# Mutating an antibody Fv against a Leptospira molybdopterin synthase sulfur carrier subunit

Target, the Leptospira molybdopterin synthase sulfur carrier subunit: MEVAVKTFGILKDHFQSDFVLNLESPVRVLDVVDEMRKKKPETSQILEVSLWAVQDKMVGADRIVVEGETVLILPPLSGG

Starting Fv, numbered sequentially along each chain: VH: QVQLKESGPGLVAPSQSLSITCTVSGFSLTSYHVNWVRQPPGKGLEWLGMITRGGSTKYNSALKSRLSISKDNSKSQVFLKMNSLHTDDTARYYCARQDGTVLDYWGQGTTLTVSS VL: DIQMTQSPASLSASVGETVTITCRASGNTGIILAWYQQKQGKSPQLLVYYASFLLDGVPSRFSGSGSGTQYSLKINSLQPEDFGSYYCQHSWDLPLTFGGGTKLEIK

Structure prediction before any mutation:
Amino acid sequence: MEVAVKTFGILKDHFQSDFVLNLESPVRVLDVVDEMRKKKPETSQILEVSLWAVQDKMVGADRIVVEGETVLILPPLSGG
Amino acid sequence: QVQLKESGPGLVAPSQSLSITCTVSGFSLTSYHVNWVRQPPGKGLEWLGMITRGGSTKYNSALKSRLSISKDNSKSQVFLKMNSLHTDDTARYYCARQDGTVLDYWGQGTTLTVSS
Amino acid sequence: DIQMTQSPASLSASVGETVTITCRASGNTGIILAWYQQKQGKSPQLLVYYASFLLDGVPSRFSGSGSGTQYSLKINSLQPEDFGSYYCQHSWDLPLTFGGGTKLEIK
């Protein structure tokens, strides 16, 4: 299953802003995040505190990703 | 504490050029993007462009041919230049820090009047 | 470019009332939408990011909602300090664009 991913903020220093992952169905948002952490272990802390969105809605890690959906990975704002 | 302050010429004649300096404190220009936004009197906000923490620039496509943004990290200054001014360029000009996808700190703005 | 259409352009309300301001995008903005407040003679200040998250220190009477192309900012139980102008802004793609603004005036 191909899963489209879009990254924002500081995550774009580590990942492409848009990319595709190939994962075995069924795919949860958690599985997407785990694959990203595996590819770029240095981002583990950022990913741990990030938020996720699918279909223009904030979602939890257990949300099942449907073919053709894009998963947004939204890092927290940096304080001043 | 985070602060941004714009400084510009105030009054400029049509066809001349604008140069505005944004001086920042409380953060490093190597850690945050900076955006330029203007507001004509009594009107809304218009994004002009940005310079990334790494020094890349992006511009409003309608104004791109007239805009130039640069910075000096060591002086904590961001520069906006705009050529071929029109009376329509009369506005308050802001610089703002970008954190992620949002503009979290803004300068007080500086007024530019373009008039003969 | 994605255009933001904001309504109403102006609104009169009394202290204690609840108001809703809307913002519509000409293309999908995901949830990458912010709301700013600008008091008379002051610079804009961030209130809401990612459509619905309040910046620390913003009163809970403010709430943002929406996704895709339709967004709202709701202000419950208006206070005197809430009067001013409000702008939505997307950051989905460049250029960043703002809504036309909503001027909230005391009745």
């Amino acid at each position: 299953m191909e899963v489209a991913v879009k990254t924002f903020g500081i995550l774009k220093d580590h990942f492409q802003s848009d990319f595709v992952l190939n994962l075995e169905s069924p795919v949860r948002v958690l599985d997407v995040v785990d694959e990203m952490r595996k590819k770029k272990p240095e981002t583990s802390q950022i990913l741990e505190v990030s938020l996720w969105a699918v279909q223009d809605k904030m979602v939890g890690a257990d949300r099942i990703v449907v073919e053709g959906e894009t998963v947004l990975i939204l890092p927290p704002l940096s304080g001043g | 504490q985070v602060q941004l302050k714009e400084s510009g010429p105030g009054l400029v004649a049509p066809s001349q050029s604008l140069s505005i300096t944004c001086t920042v404190s409380g953060f490093s220009l190597t850690s945050y993007h900076v955006n330029w936004v203007r507001q004509p009197p009594g009107k809304g906000l218009e994004w002009l462009g940005m310079i990334t923490r790494g020094g890349s620039t992006k511009y409003n496509s309608a104004l791109k041919s007239r805009l130039s943004i640069s910075k000096d990290n060591s002086k904590s200054q961001v520069f906006l230049k705009m050529n071929s001014l029109h009376t329509d360029d009369t506005a308050r000009y802001y610089c703002a820090r970008q954190d992620g996808t949002v503009l979290d700190y803004w300068g007080q703005g500086t007024t530019l009047t373009v008039s003969s | 470019d994605i255009q933001m259409t904001q309504s109403p352009a102006s609104l009169s309300a009394s202290v204690g009332e609840t108001v809703t301001i809307t913002c519509r995008a000409s293309g999908n903005t995901g949830i990458i939408l912010a709301w700013y407040q600008q008091k008379q003679g002051k610079s804009p200040q961030l209130l809401v990011y990612y459509a619905s998250f309040l910046l620390d220190g913003v009163p809970s009477r403010f709430s943002g909602s929406g996704s895709g192309t339709q967004y709202s900012l709701k202000i419950n139980s208006l206070q005197p300090e809430d009067f001013g102008s409000y702008y939505c802004q997307h950051s989905w793609d460049l250029p960043l664009t703002f809504g036309g603004g909503t001027k909230l005036e005391i009745k």

Every structure and binding outcome here was computed rather than measured.

## Step 1: heavy-chain V102I

Heavy-chain Val102, in CDR-H3, packed against the target's Leu77. With V102I, predicted binding was diminished, and the starting design remained the incumbent. The variant could not be placed reliably on the target. Isoleucine adds only a methylene, so space beside Leu77 may have been tight.

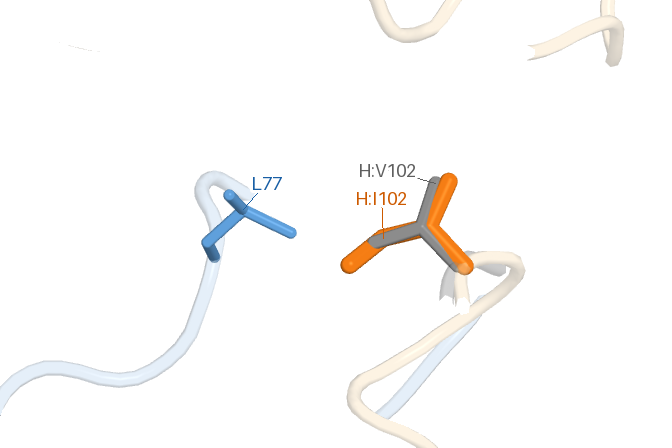
Heavy-chain V102I beside Leu77, with the old side chain gray, the new one orange and the target's residues blue. These views use one predicted model apiece and draw its polar contacts as dashes; the text counts only contacts that most of the models share.

## Step 2: light-chain I31R and W92D

Light-chain Ile31 lay against the target's Ala53, Asp56, Met58 and Leu74, while light-chain Trp92 covered its Lys6, Phe8 and Leu72. Predicted affinity for the I31R/W92D variant went down. No dependable pose emerged. Although each new charge had an opposite charge nearby, losing nonpolar packing probably cost more than salt bridges could repay.

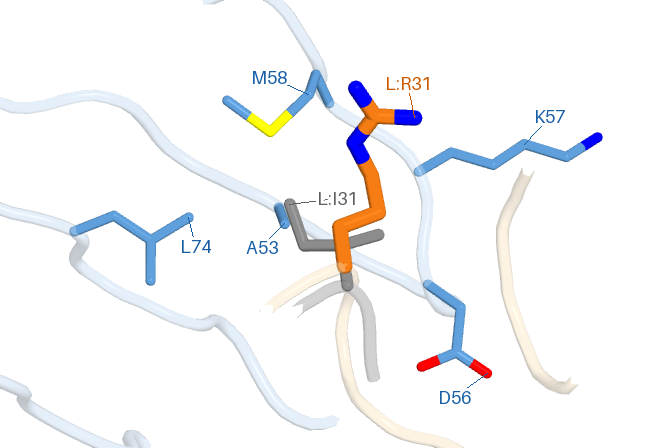
Light-chain I31R, overlaid on the earlier pose, near the target's Ala53, Asp56, Met58 and Leu74.

## Step 3: light-chain D93W

Light-chain Asp93, in CDR-L3, only grazed the target's Lys6. The modelled outcome of D93W was a loss of binding. The complex became uncertain, perhaps because the mutation removed a helpful charge near the lysine or crowded the loop.

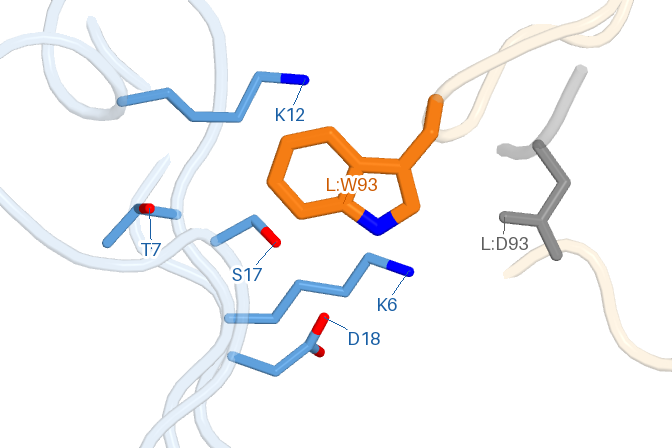
Light-chain D93W, overlaid on the earlier pose, near the target's Lys6, Thr7 and Asp18.

## Step 4: light-chain Y50R and F53M

In CDR-L2, Tyr50 rested on the target's Leu74 and hydrogen-bonded to the backbone of its Pro75, while Phe53 met the target's Leu51 and Met58. Together, Y50R and F53M were expected to weaken binding. The model found no convincing arrangement. Flexible side chains may have covered this hydrophobic surface less well than the rings did.

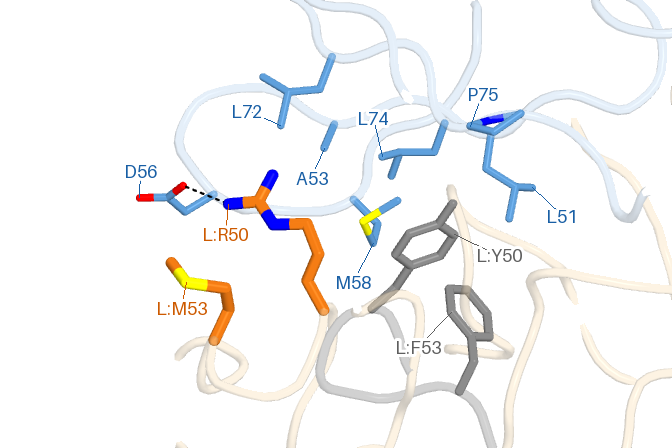
Light-chain Y50R and F53M near the target's Leu51, Met58, Leu74 and Pro75.

## Step 5: light-chain F53R

F53R changed only Phe53, the light-chain ring lying on the target's Leu51 and Met58. Predicted binding was enhanced, and the variant became the incumbent. The new arginine kept Leu51 but gave up Met58, so the contacts did not explain the gain. Its aliphatic stem may have sufficed for packing while the charged tip stayed solvated. The result also cast suspicion on Y50R in step 4.

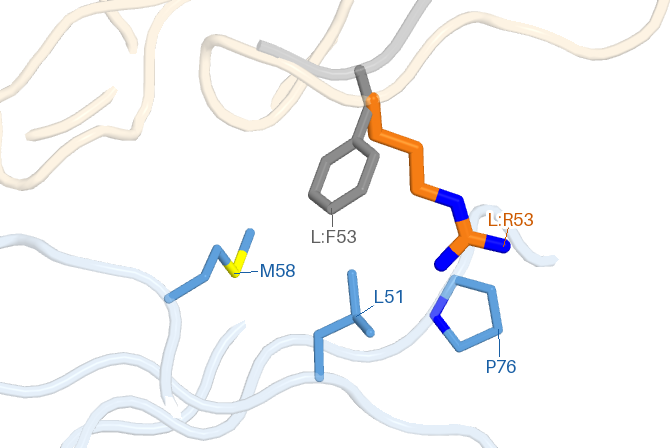
Light-chain F53R near the target's Leu51, Met58 and Pro76.

## Step 6: heavy-chain T101N and light-chain Y49R

Heavy-chain Thr101 contacted the target's Phe8, and Tyr49 of the light-chain framework leaned on the target's Leu77. Predicted affinity for the T101N/Y49R variant fell steeply. Its pose could not be trusted. Both mutations put more polar groups against hydrophobic residues, a plausible cause, though their shares could not be separated.

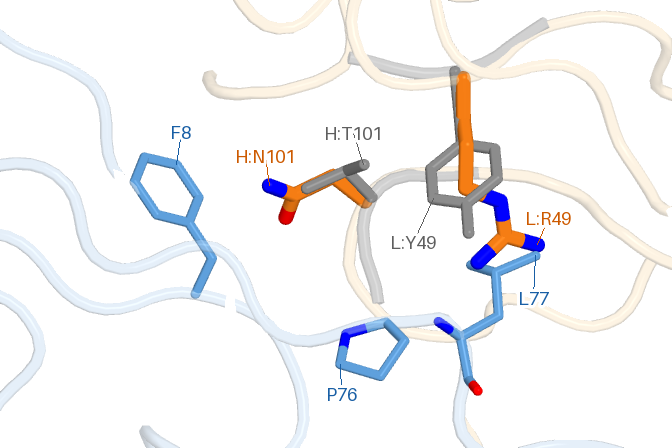
Heavy-chain T101N and light-chain Y49R, overlaid on the earlier pose, near the target's Phe8, Pro76 and Leu77.

## Step 7: heavy-chain G100Q and light-chain I31V

Heavy-chain Gly100 scarcely reached the target's Gly9, and light-chain Ile31 packed against its Ala53, Asp56 and Met58. The computed outcome of G100Q with I31V was a large improvement in binding, and both entered the incumbent.

Heavy-chain Gln100 packed among the target's Gly9, Ile10, Pro75 and Leu77 and hydrogen-bonded to the backbones of Ile10 and Pro76. Light-chain Val31 only brushed its neighbors. Filling a gap with an amide that satisfied exposed backbone was the likelier source of the gain, but neither mutation was tested alone.

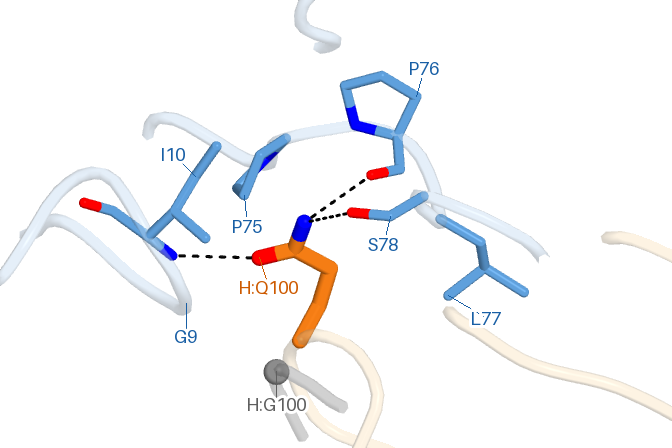
Heavy-chain G100Q among the target's Gly9, Ile10, Pro75, Pro76 and Leu77.

## Step 8: light-chain Y50W and R53Y

Light-chain Tyr50 lay on the target's Leu74 and Pro75, bonding to the latter's backbone, and light-chain Arg53 touched the target's Leu51. Y50W with R53Y was expected to weaken binding greatly, and the pair was dropped. No reliable complex was obtained. Tryptophan is bulkier and lacks tyrosine's hydroxyl, and reversing the earlier arginine substitution may have added to the cost.

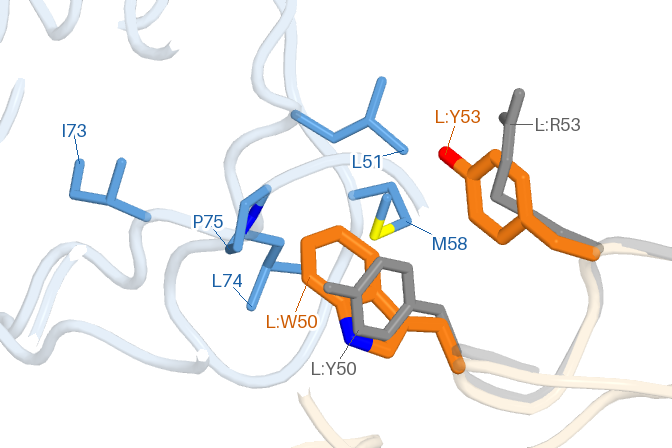
Light-chain Y50W and R53Y, overlaid on the earlier pose, near the target's Leu51, Met58, Leu74 and Pro75.

## Step 9: light-chain L33V

Light-chain Leu33 had no lasting contact with the target. With L33V, modelled binding was diminished. The valine made no steady contact either, but light-chain Val31 settled onto the target's Asp56 and light-chain Ser67 lost its hydrogen bond to that residue's backbone. The smaller side chain may have shifted CDR-L1 from beneath.

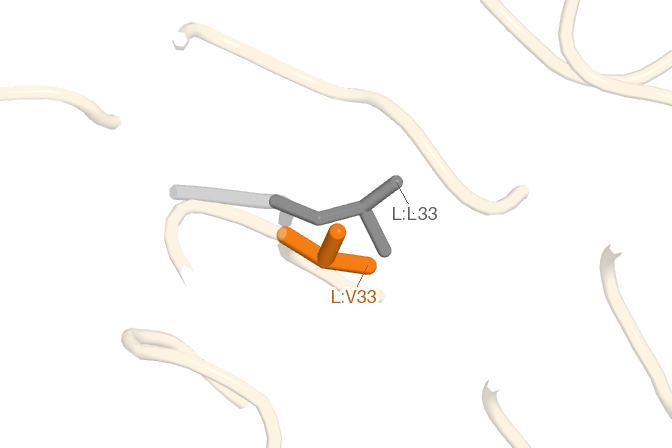
Light-chain L33V, with no target residue near enough to draw.

## Step 10: heavy-chain Y32P and light-chain G30S

Heavy-chain Tyr32 packed against the target's Ser78, while light-chain Gly30 just skimmed its Asp56. Predicted affinity for the Y32P/G30S variant went up, making it the incumbent.

Light-chain Ser30 hydrogen-bonded to Asp56, a natural pairing of hydroxyl and carboxylate. Heavy-chain Pro32 made no steady contact, but heavy-chain Arg97 gained a bond to the backbone of the target's terminal Gly80. Removing the ring may have made room for the tail, and either mutation could have carried the gain.

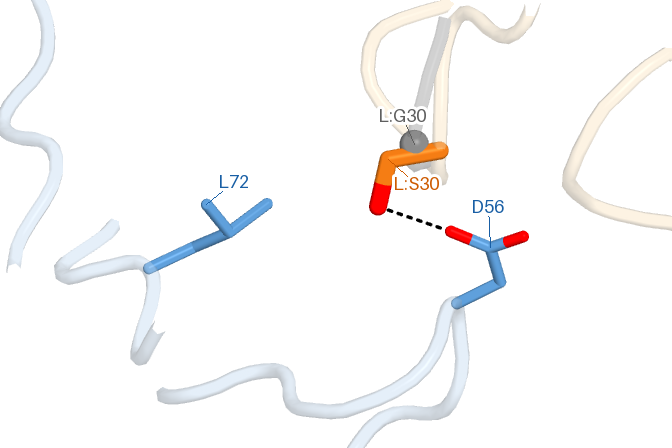
Light-chain G30S near the target's Asp56 and Leu72.

## Step 11: light-chain L94D

Light-chain Leu94 stood clear of the target. The predicted outcome of L94D was a loss of binding. The aspartate also stayed clear, yet heavy-chain Gln100 lost a hydrogen bond to the target's Ser78. The effect appeared indirect, and the contacts did not reveal its route.

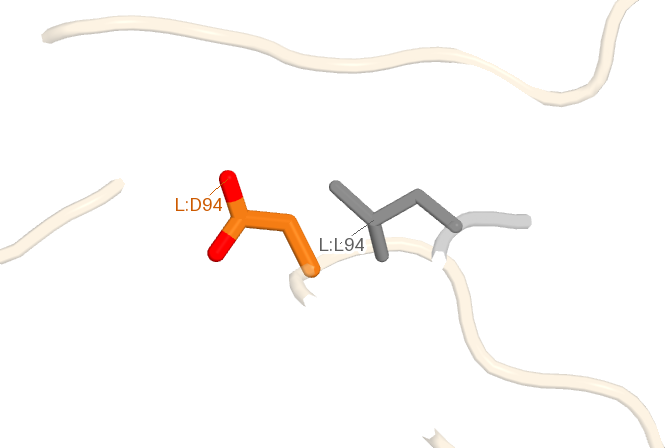
Light-chain L94D, with the old binder overlaid on the new pose and no target residue within drawing range.

## Step 12: light-chain V31L and Y49D

Light-chain Val31 lightly touched the target's Ala53, Asp56, Met58 and Leu74, and light-chain Tyr49 packed against its Leu77. V31L with Y49D was expected to weaken binding severely.

The new leucine pressed on the target's Asp56, Lys57 and Met58, but the aspartate hardly reached Leu77. Light-chain Leu55 picked up Leu77 as heavy-chain Val102 lost it. Light-chain Arg53 left the target's Leu51, and heavy-chain Gln100 lost its bond to Ser78. A short carboxylate was probably a poor cover for Leu77, and the larger residue at 31 may also have displaced the target.

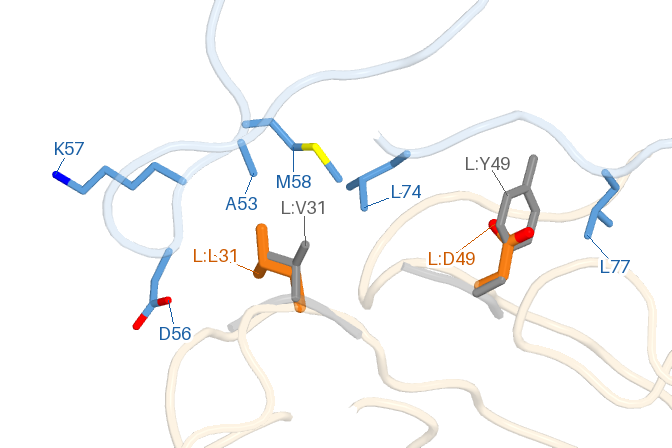
Light-chain V31L and Y49D near the target's Asp56, Lys57, Met58 and Leu77.

## Step 13: heavy-chain R53Y and light-chain V31P

Heavy-chain Arg53, in CDR-H2, formed a salt bridge with the target's Asp13, while light-chain Val31 sat loosely by the target's Met58 and its neighbors. With R53Y and V31P, predicted binding was sharply diminished.

The tyrosine hydrogen-bonded to Asp13 but could not pair with its charge. The proline packed on the target's Ala53, Met58 and Leu74. However, light-chain Ser30 switched from the side chain of the target's Asp56 to its backbone, and light-chain Ser67 lost its bond there. Added packing apparently did not offset the disturbance at these aspartates.

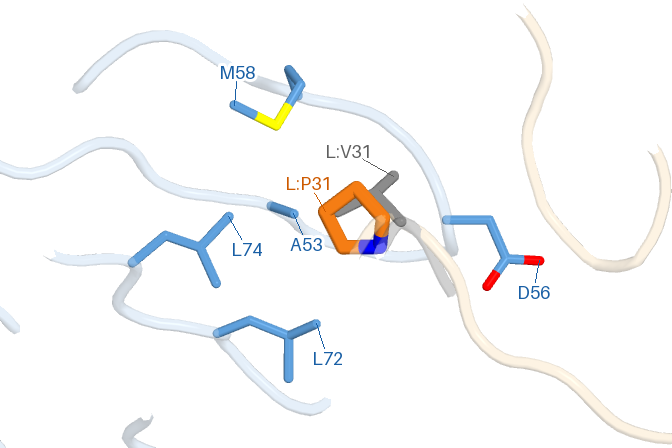
Light-chain V31P near the target's Ala53, Asp56, Met58 and Leu74.

## Step 14: heavy-chain R53N and light-chain Y49I

These mutations replaced heavy-chain Arg53, the partner of the target's Asp13, and light-chain Tyr49, which lay on its Leu77. Predicted affinity for the R53N/Y49I variant dropped substantially.

The isoleucine still met Leu77, but the short, neutral asparagine lost Asp13. Despite some new light-chain contacts, CDR-H3 loosened, giving up hydrogen bonds to the target's Ile10 and Gly80 and packing on Ser78. As in step 13, the missing salt bridge was a likely, though not isolated, cause.

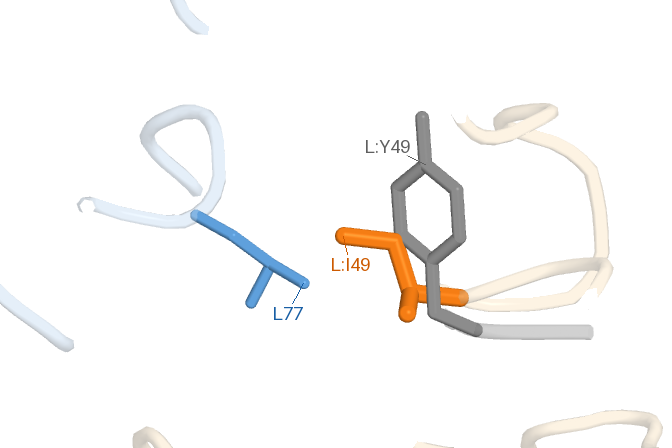
Light-chain Y49I beside the target's Leu77.

## Step 15: heavy-chain S31D

Heavy-chain Ser31, in CDR-H1, did not consistently touch the target. The computed outcome of S31D was a large loss of binding. The aspartate made no steady contact, but heavy-chain Gln100 let go of the target's Ile10 and heavy-chain Arg97 of its Gly80, while the light chain gained contacts at the target's Asp56 and Lys57. Repulsion from the target's Asp13 or C-terminus might have tilted the complex.

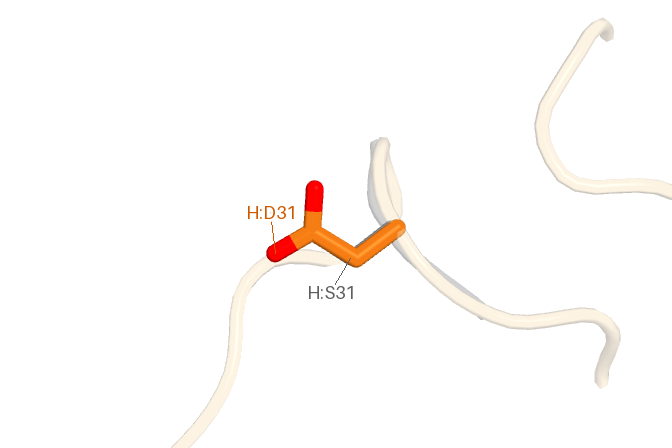
Heavy-chain S31D, with the old binder overlaid on the new pose and no target residue close enough to show.

## Step 16: heavy-chain D104E and light-chain W92Y

Heavy-chain Asp104 grazed the target's Gly79, and light-chain Trp92 spanned its Lys6, Phe8 and Leu72. D104E with W92Y was expected to weaken binding.

The smaller ring kept Lys6 and Phe8 but missed Leu72, and the glutamate only brushed the target's Leu77 and Gly79. Heavy-chain Arg97 lost its bonds to Gly79 and Gly80, as did heavy-chain Gln100 to Ser78. The longer acid may have diverted Arg97 from the target's tail.

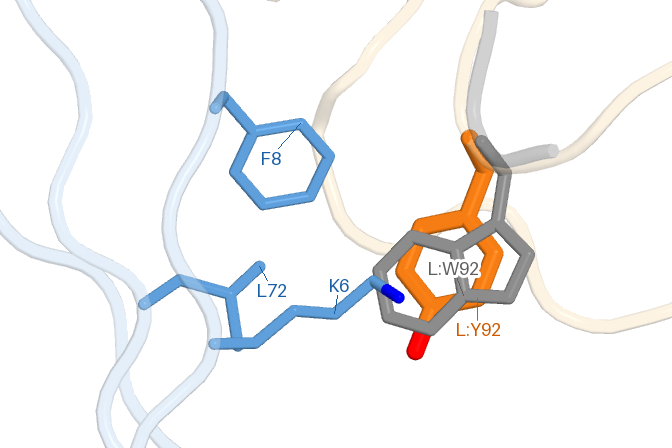
Light-chain W92Y near the target's Lys6, Phe8 and Leu72.

## Step 17: light-chain Y50V

Y50V removed the light-chain tyrosine that packed on the target's Leu74 and Pro75 and bonded to the Pro75 backbone. Predicted binding was greatly diminished, and no credible pose remained. Taken with the arginine and tryptophan variants, this single mutation suggested that the site needed tyrosine's particular reach, ring and hydroxyl.

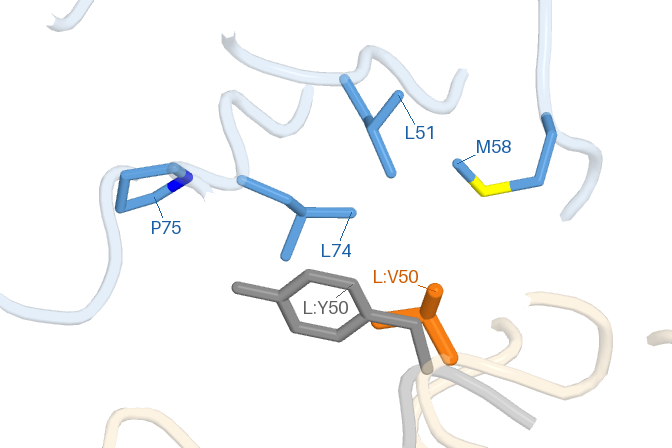
Light-chain Y50V near the target's Leu51, Met58, Leu74 and Pro75.

## The resulting design and what the target wants

The incumbent from step 10 was the best overall, with a confidently modelled interface and far better predicted binding than the start. It carried heavy-chain Y32P and G100Q and light-chain G30S, I31V and F53R.

Final sequence: VH: QVQLKESGPGLVAPSQSLSITCTVSGFSLTSPHVNWVRQPPGKGLEWLGMITRGGSTKYNSALKSRLSISKDNSKSQVFLKMNSLHTDDTARYYCARQDQTVLDYWGQGTTLTVSS VL: DIQMTQSPASLSASVGETVTITCRASGNTSVILAWYQQKQGKSPQLLVYYASRLLDGVPSRFSGSGSGTQYSLKINSLQPEDFGSYYCQHSWDLPLTFGGGTKLEIK

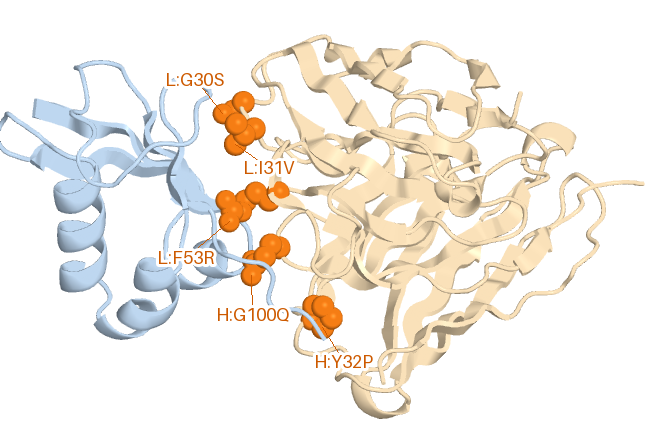
The final complex, with the target pale blue, the binder pale orange and the mutated side chains as orange spheres.

The predictions favored a close grip on the target's C-terminal stretch, from Leu74 to Gly80. Light-chain Tyr49 and heavy-chain Val102 supplied nonpolar cover for Leu77, and light-chain Tyr50 combined packing with a bond to the Pro75 backbone. Heavy-chain Arg97, Asp99 and Gln100 provided polar groups for the tail, with the glutamine also bridging to the target's Ile10.

Around that core, the models favored light-chain Trp92, light-chain Ile32 and heavy-chain Thr101 against the target's Phe8, a positive charge at heavy-chain 53 for Asp13, and small hydrogen-bond donors, light-chain Asn28, Ser30 and Ser67, for Asp56. Light-chain 53 did better as arginine than as phenylalanine, and the best design had a modest valine at light-chain 31. Several of these preferences rested on paired mutations.

The predictions argued against replacing light-chain Tyr50, enlarging heavy-chain Val102, putting charges on the Phe8 and Leu77 surfaces, or giving up the Asp13 salt bridge. Positions with little or no contact also called for care, since heavy-chain S31D and light-chain L33V, D93W and L94D each lowered predicted binding on their own.